Scientist: How does a small protein grip an exposed strand edge, where backbone hydrogen-bonding groups and greasy side chains lie among charged ones? That is the problem on this 3'-5' exonuclease, possibly a single domain of it.

The target sequence is: MILDTDYITENGKPVIRVFKKENGEFKIEYDRTFEPYFYALLKDDSAIEDVKKVTAKRHGTVVKVKRAEKVQKKFLGRPIEVWKLYFNHPQDVPAIRDRIRAHPAVVDIYEYDIPFAKRYLIDKGLIPAEGDEELT

The starting minibinder is: SNTVPASLAREMLRILMTELLRNNRKLFRELAQGRGEREAKEFIRRVLPDRNLSDQQVDIVAYHLRKLARRLQ

Structure prediction before any mutation:
Amino acid sequence: MILDTDYITENGKPVIRVFKKENGEFKIEYDRTFEPYFYALLKDDSAIEDVKKVTAKRHGTVVKVKRAEKVQKKFLGRPIEVWKLYFNHPQDVPAIRDRIRAHPAVVDIYEYDIPFAKRYLIDKGLIPAEGDEELT
Amino acid sequence: SNTVPASLAREMLRILMTELLRNNRKLFRELAQGRGEREAKEFIRRVLPDRNLSDQQVDIVAYHLRKLARRLQ
């Protein structure tokens, strides 16, 4: 039974923590591989390398797209090809998203506002326990 | 170890919350607001030195201490 998720930062990198209760025990699991991301719709796929050159700053650190992956997503039941843009840290997303949205080749961006630990739950198909957790 | 028996966790939380409310109200308020995890882990080790908790077990106890603090504020 999953109680909750959050994340911590280790050496500048995000780590998902999953808190569980199983067989009368509280348990913790760590995921160091999950990456923050959002989606961008481009006017033309050939612009992806220019979009990846967009930078921003976060407390003196340069923020940029870590990697990009072309994927299919449904919008109102219709499949549309978009670019999944990955970042090094969850705080990179609010630092750079407006600059990427403003790029001339970018039509729009999507799912840039989902909290990182909730993104994990959604993507892994996990449902936290509701209302029945006991600490007594 | 990355687990703590729930009954043992409740016993530790009772001790920790008593000490928190008596002797560290500032940390209590920080935890209730979702802050102070590093300080909570130091507090857990200071109050319960004989339990020899692993780093993972301290993370579990700190999580539940924060949840309890939020419930009690």

Colleague: Every structure and outcome here is computed, not measured. The binder's opening residues pair with the target's backbone around Phe26 and Ile28, while its first and fourth helices cover nearby side chains.

Scientist: The first round changes the binder's alanine 6 to isoleucine and isoleucine 60 to tyrosine. Ala6 hydrogen-bonds to the target's Gly24 backbone and meets Phe26; Ile60 rests against the target's Phe26, Lys27 and Ile28. What happens?

Colleague: The pair is predicted to destabilize the complex severely, and no reliable arrangement emerges. Enlarging both residues may overcrowd the target's Phe26.

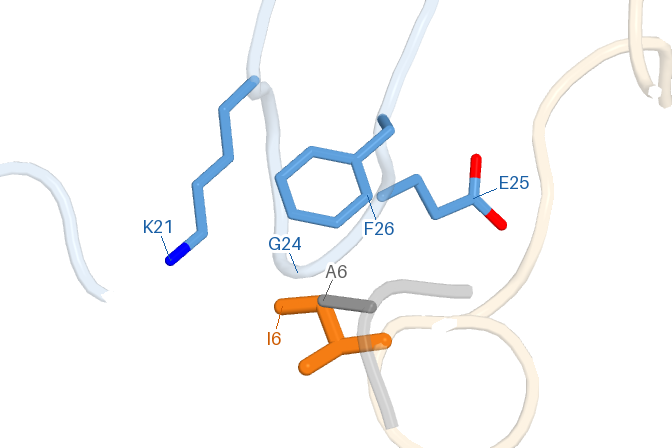
Alanine 6 to isoleucine, overlaid on the parent pose near Gly24 and Phe26, with the old side chain gray, the new one orange and target residues blue. In every panel, a dashed line is a polar contact in that particular model; the text goes by what most predictions agree on, which may be fewer bonds.

Scientist: What about glutamine 56 to proline with arginine 71 to leucine? Both sit in helix 4, where Gln56 touches the target's Ile28 and Tyr30 and Arg71 has no lasting contact.

Colleague: These are predicted to stabilize the complex, and this becomes the parent sequence. Pro56 lies against Tyr30 alone, and Leu71 stays clear of the target. Proline can suit both a helix start and an aromatic neighbor, though either edit could be responsible.

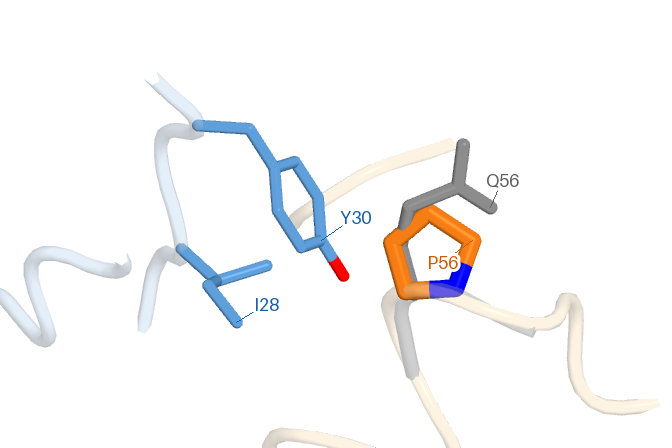
Glutamine 56 to proline, beside the target's Ile28 and Tyr30.

Scientist: Next come valine 4 to tyrosine and aspartate 59 to tryptophan. Val4 pairs with the target's Phe26 backbone. Asp59 forms a salt bridge with the target's Arg17, hydrogen-bonds to Tyr30 and touches Ile28.

Colleague: A large destabilization is predicted, with no dependable placement of the binder. Tryptophan cannot replace the carboxylate's charge, and either ring may be too bulky.

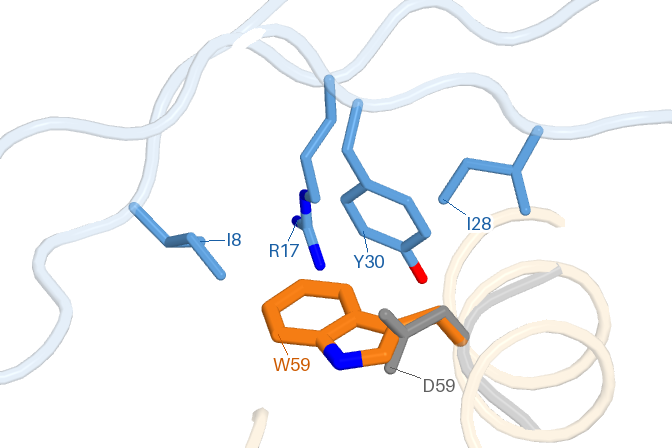
Aspartate 59 to tryptophan, overlaid on the parent pose near the target's Arg17, Ile28 and Tyr30.

Scientist: And isoleucine 60 to lysine with lysine 67 to asparagine? Ile60 covers the target's strand from Phe26 to Ile28, while Lys67 has no regular partner.

Colleague: That is predicted to destabilize the complex greatly, leaving its geometry uncertain. Putting a charge into a largely nonpolar contact is the likelier cause.

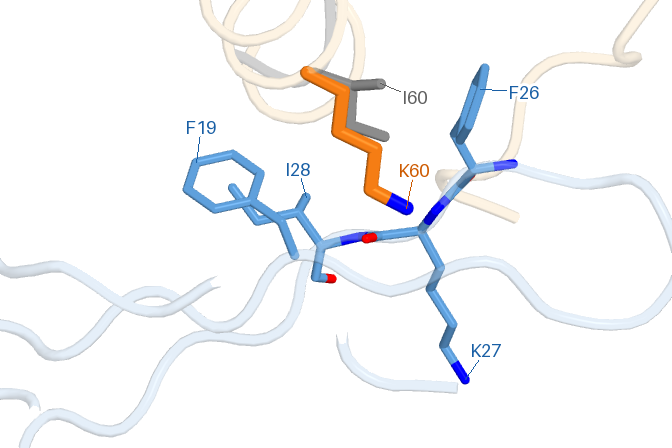
Isoleucine 60 to lysine, overlaid on the parent pose near the target's Phe26, Lys27 and Ile28.

Scientist: Now take alanine 6 to valine and leucine 68 to glutamine. Ala6 sits in helix 1 against the target's Gly24 and Phe26; Leu68, in helix 4, makes no consistent contact.

Colleague: Together they are predicted to stabilize the complex substantially, giving a new parent sequence. Val6 keeps the backbone hydrogen bond and nestles against the target's Gly24, Glu25 and Phe26, while Gln68 grazes its Leu135 and Thr136. A snugger fit at position 6 is plausible, but the contributions cannot be separated.

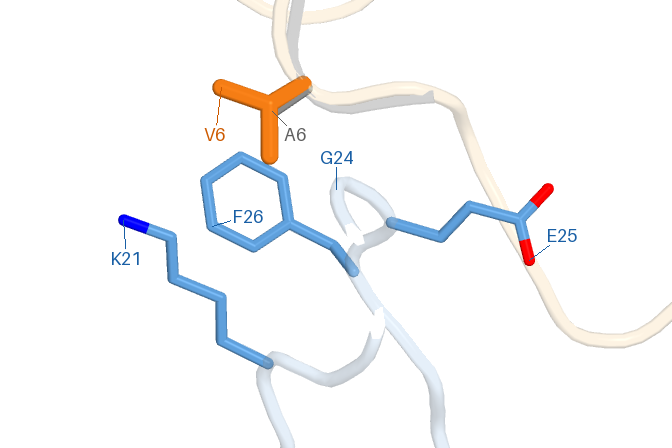
Alanine 6 to valine, beside the target's Gly24, Glu25 and Phe26.

Scientist: How do arginine 10 to asparagine and lysine 67 to arginine fare? In this parent, Arg10 only brushes the target's Glu134 and Thr136, and Lys67 leans on its Glu133.

Colleague: Predicted stability is essentially unchanged, so the parent stays. Asn10 loses touch with the target, while Arg67 keeps the Glu133 contact, as expected of another long, positive side chain.

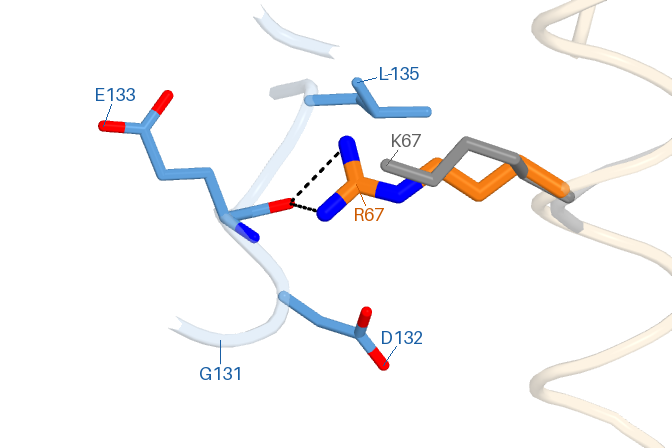
Lysine 67 to arginine, near the target's Glu133 and Leu135.

Scientist: Consider valine 4 to alanine with tyrosine 63 to isoleucine. Val4 belongs to the strand pairing, and Tyr63, in helix 4, lies against the target's Asp4 and Phe19.

Colleague: The complex is predicted to be far less stable, and the binder finds no convincing position. Alanine favors strands less than valine does, and isoleucine lacks tyrosine's broad ring. Either loss could matter.

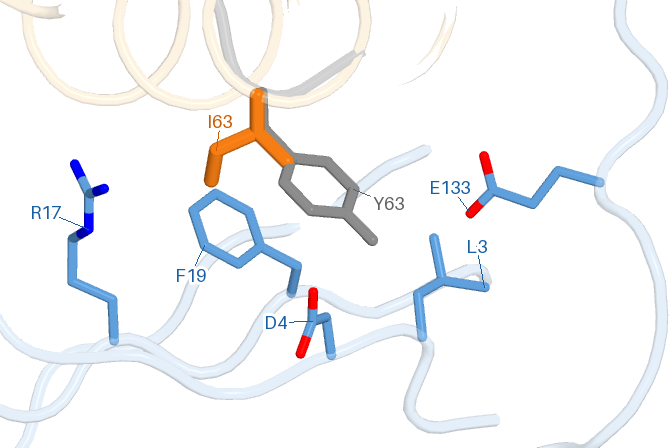
Tyrosine 63 to isoleucine, overlaid on the parent pose near the target's Asp4 and Phe19.

Scientist: What of valine 6 to glutamate and glutamine 68 to lysine? Val6 contacts the target's Gly24 through Phe26, and Gln68 skims its Leu135 and Thr136.

Colleague: They are predicted to leave stability about where it was, and neither is kept. Glu6 retains the Gly24 hydrogen bond and Phe26 contact and gains a salt bridge with the target's Lys21, perhaps offsetting lost packing. Lys68 skims the same residues as before.

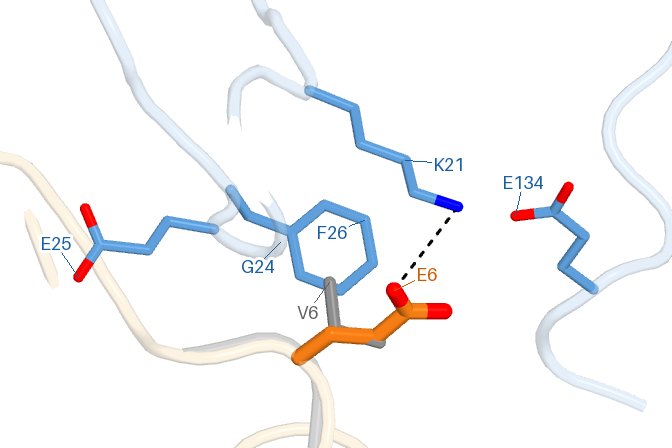
Valine 6 to glutamate, near the target's Lys21, Gly24 and Phe26.

Scientist: Then proline 56 to valine with arginine 66 to glutamate? Pro56 meets the target's Tyr30. Arg66, in helix 4, forms a salt bridge with the target's Asp6 but also lies near its positive Arg17.

Colleague: The prediction is a sharply destabilized complex. Val56 makes only glancing contact with Ile28 and Tyr30, and Glu66 has no partner. The binder's Asn2 also lets go of the target's Lys27 and Ile28, although its Thr3 gains a hydrogen bond to Glu25. Reversing the charge facing Asp6 probably contributes.

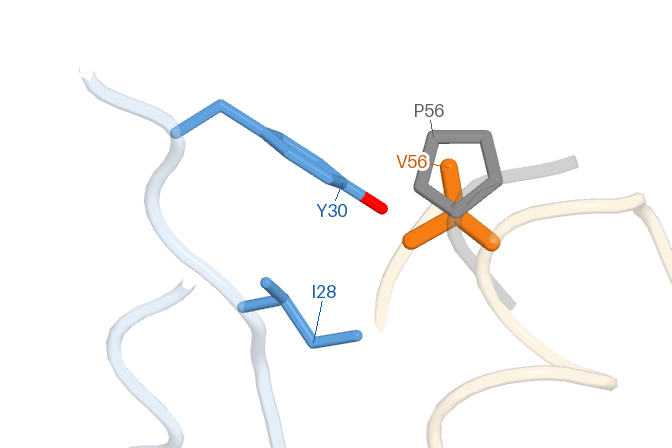
Proline 56 to valine, beside the target's Ile28 and Tyr30.

Scientist: Another round has threonine 3 to asparagine and lysine 67 to proline. Thr3, in the binder's strand, touches the target's Glu25 and Lys27; Lys67 touches its Glu133.

Colleague: These are predicted to destabilize the complex heavily. The binder shifts, Asn3 keeps only Lys27, Pro67 loses Glu133, and the binder's Asn2 releases the target strand. Proline this deep in helix 4 may distort it, and asparagine is a poorer strand former than threonine.

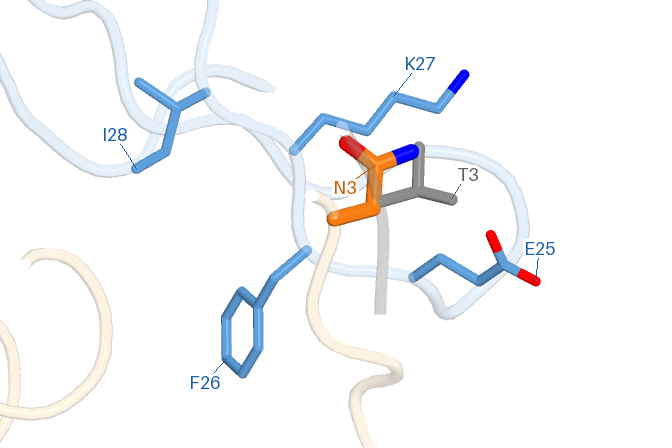
Threonine 3 to asparagine, near the target's Glu25 and Lys27.

Scientist: What follows from isoleucine 60 to threonine and leucine 71 to histidine? Ile60 lies over the target's Phe26, Lys27 and Ile28, and Leu71 now lightly touches its Leu135.

Colleague: Again a major destabilization is predicted, with no trustworthy structure. Tyrosine, lysine and threonine at position 60 all accompany this result, suggesting a need for a well-fitted aliphatic group, though each comes with another edit.

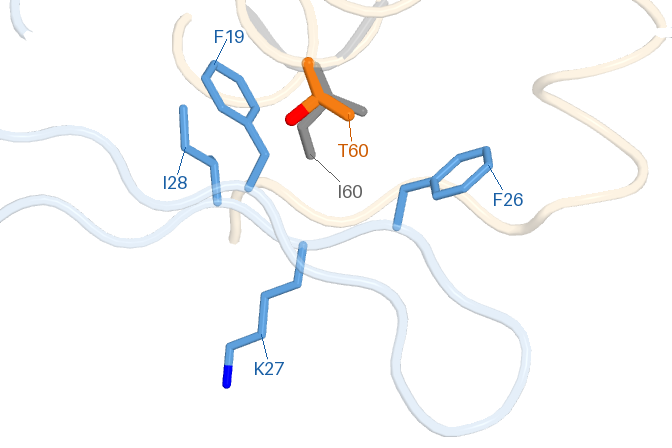
Isoleucine 60 to threonine, overlaid on the parent pose near the target's Phe26 and Ile28.

Scientist: Suppose we take arginine 10 to methionine and aspartate 59 to glutamate. Arg10 grazes the target's tail, while Asp59 engages its Arg17, Ile28 and Tyr30.

Colleague: The pair is predicted neither to stabilize nor to destabilize the complex appreciably, so the parent stands. Met10 sits apart from the target. Glu59 trades the Ile28 contact for packing against Tyr30 and preserves the salt bridge and hydrogen bond, so the carboxylate seems to matter more than its reach.

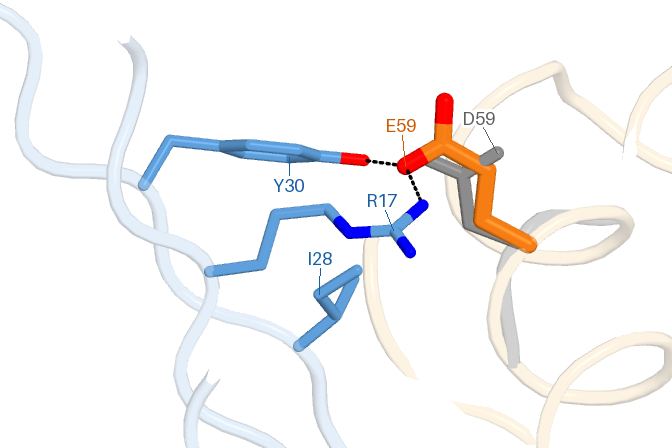
Aspartate 59 to glutamate, beside the target's Arg17, Ile28 and Tyr30.

Scientist: And asparagine 2 to glutamate with arginine 10 to glutamate? Asn2, just before the binder's strand, touches the target's Lys27 and hydrogen-bonds to the Ile28 backbone. Arg10 has its faint tail contacts.

Colleague: No real change in stability is predicted, and the edits are dropped. Glu2 keeps only the backbone-to-backbone bond with Ile28, and Glu10 makes no persistent contact. Both original side chains appear dispensable.

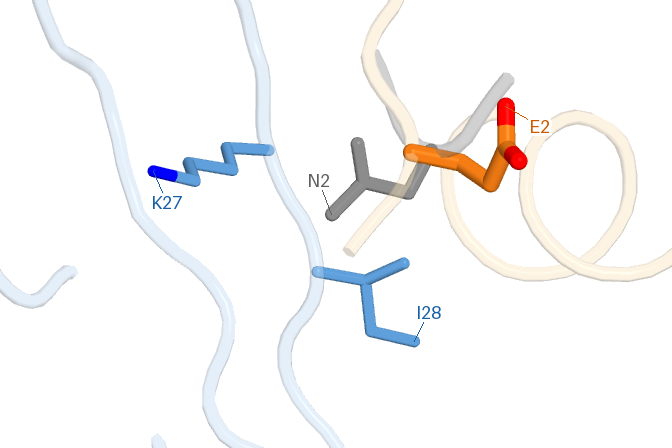
Asparagine 2 to glutamate, beside the target's Lys27 and Ile28.

Scientist: How about proline 5 to serine and methionine 12 to leucine? Pro5 ends the binder's strand and brushes the target's Gly24 and Glu25. Met12, in helix 1, has no stable partner on the target.

Colleague: The complex is predicted to be about as stable as before, so the parent holds. Ser5 gains a backbone hydrogen bond to Glu25, while the binder's Val6 loses contact with that residue; these may cancel. Leu12 stays off the interface.

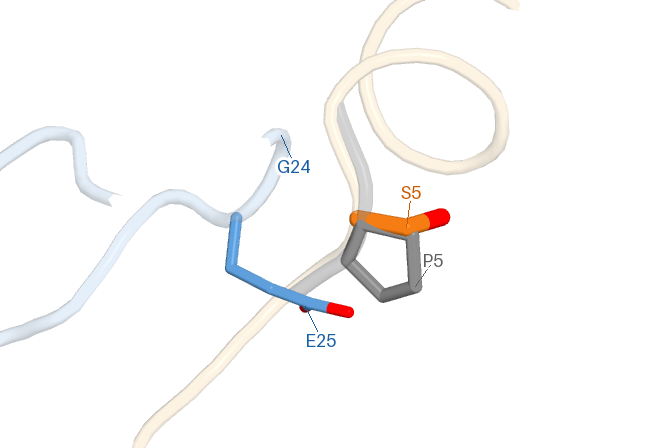
Proline 5 to serine, near the target's Gly24 and Glu25.

Scientist: What about valine 4 to alanine with arginine 10 to valine? Val4 hydrogen-bonds to the target's Phe26 backbone, and Arg10 just reaches its Glu134 and Thr136.

Colleague: They are predicted to destabilize the complex drastically, and no clear binding mode remains. Position 10 tolerates several other residues, so suspicion falls on Ala4, although valine could also strain helix 1. Alanine can form the same backbone bond, so that contact alone does not explain the loss.

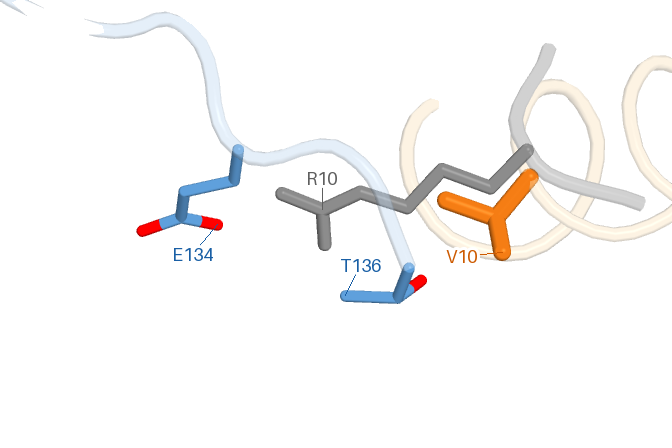
Arginine 10 to valine, overlaid on the parent pose near the target's Glu134 and Thr136.

Scientist: Take aspartate 59 to glutamine with tyrosine 63 to threonine. Asp59 holds the target's Arg17 and Tyr30, and Tyr63 covers its Asp4 and Phe19.

Colleague: A much less stable complex is predicted. The binder adopts a different pose, in which neither new residue keeps hold of the target. Removing the charge and the ring together probably unseats helix 4.

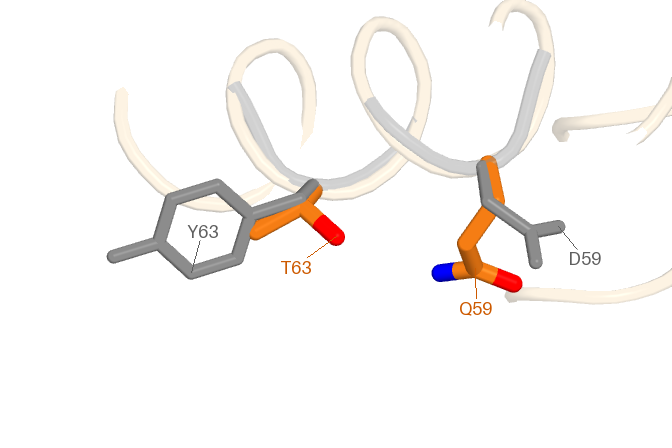
Aspartate 59 to glutamine and tyrosine 63 to threonine, with the old binder overlaid on the new pose and no target residue near enough to draw.

Scientist: Which design comes out best overall?

Colleague: The parent sequence from round five, predicted to form a far more stable complex than the start. It carries alanine 6 to valine, glutamine 56 to proline, leucine 68 to glutamine and arginine 71 to leucine.

Its sequence is: SNTVPVSLAREMLRILMTELLRNNRKLFRELAQGRGEREAKEFIRRVLPDRNLSDPQVDIVAYHLRKQARLLQ

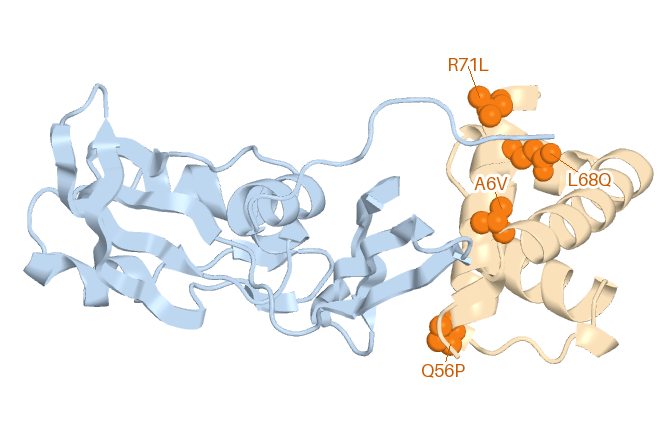
The final complex, with the target pale blue, the binder pale orange and side chains that differ from the start as orange spheres.

Scientist: So what does this target want from a binder?

Colleague: The predictions favor backbone pairing with its Gly24, Phe26 and Ile28, supported by valine at binder position 4 and either valine or glutamate at 6. Along helix 4, they favor proline at 56 against the target's Tyr30, a carboxylate at 59 for Arg17 and Tyr30, isoleucine at 60 over Phe26 and Ile28, tyrosine at 63 against Phe19, and a positive charge at 66 for Asp6. Binder positions 2, 5, 10 and 12 look more forgiving.

Since the edits come in pairs, each preference is an inference. The things to avoid appear to be bulky or polar replacements at 60, alanine or tyrosine at 4, losing the charge at 59 or the ring at 63, reversing the charge at 66, and proline deep within helix 4.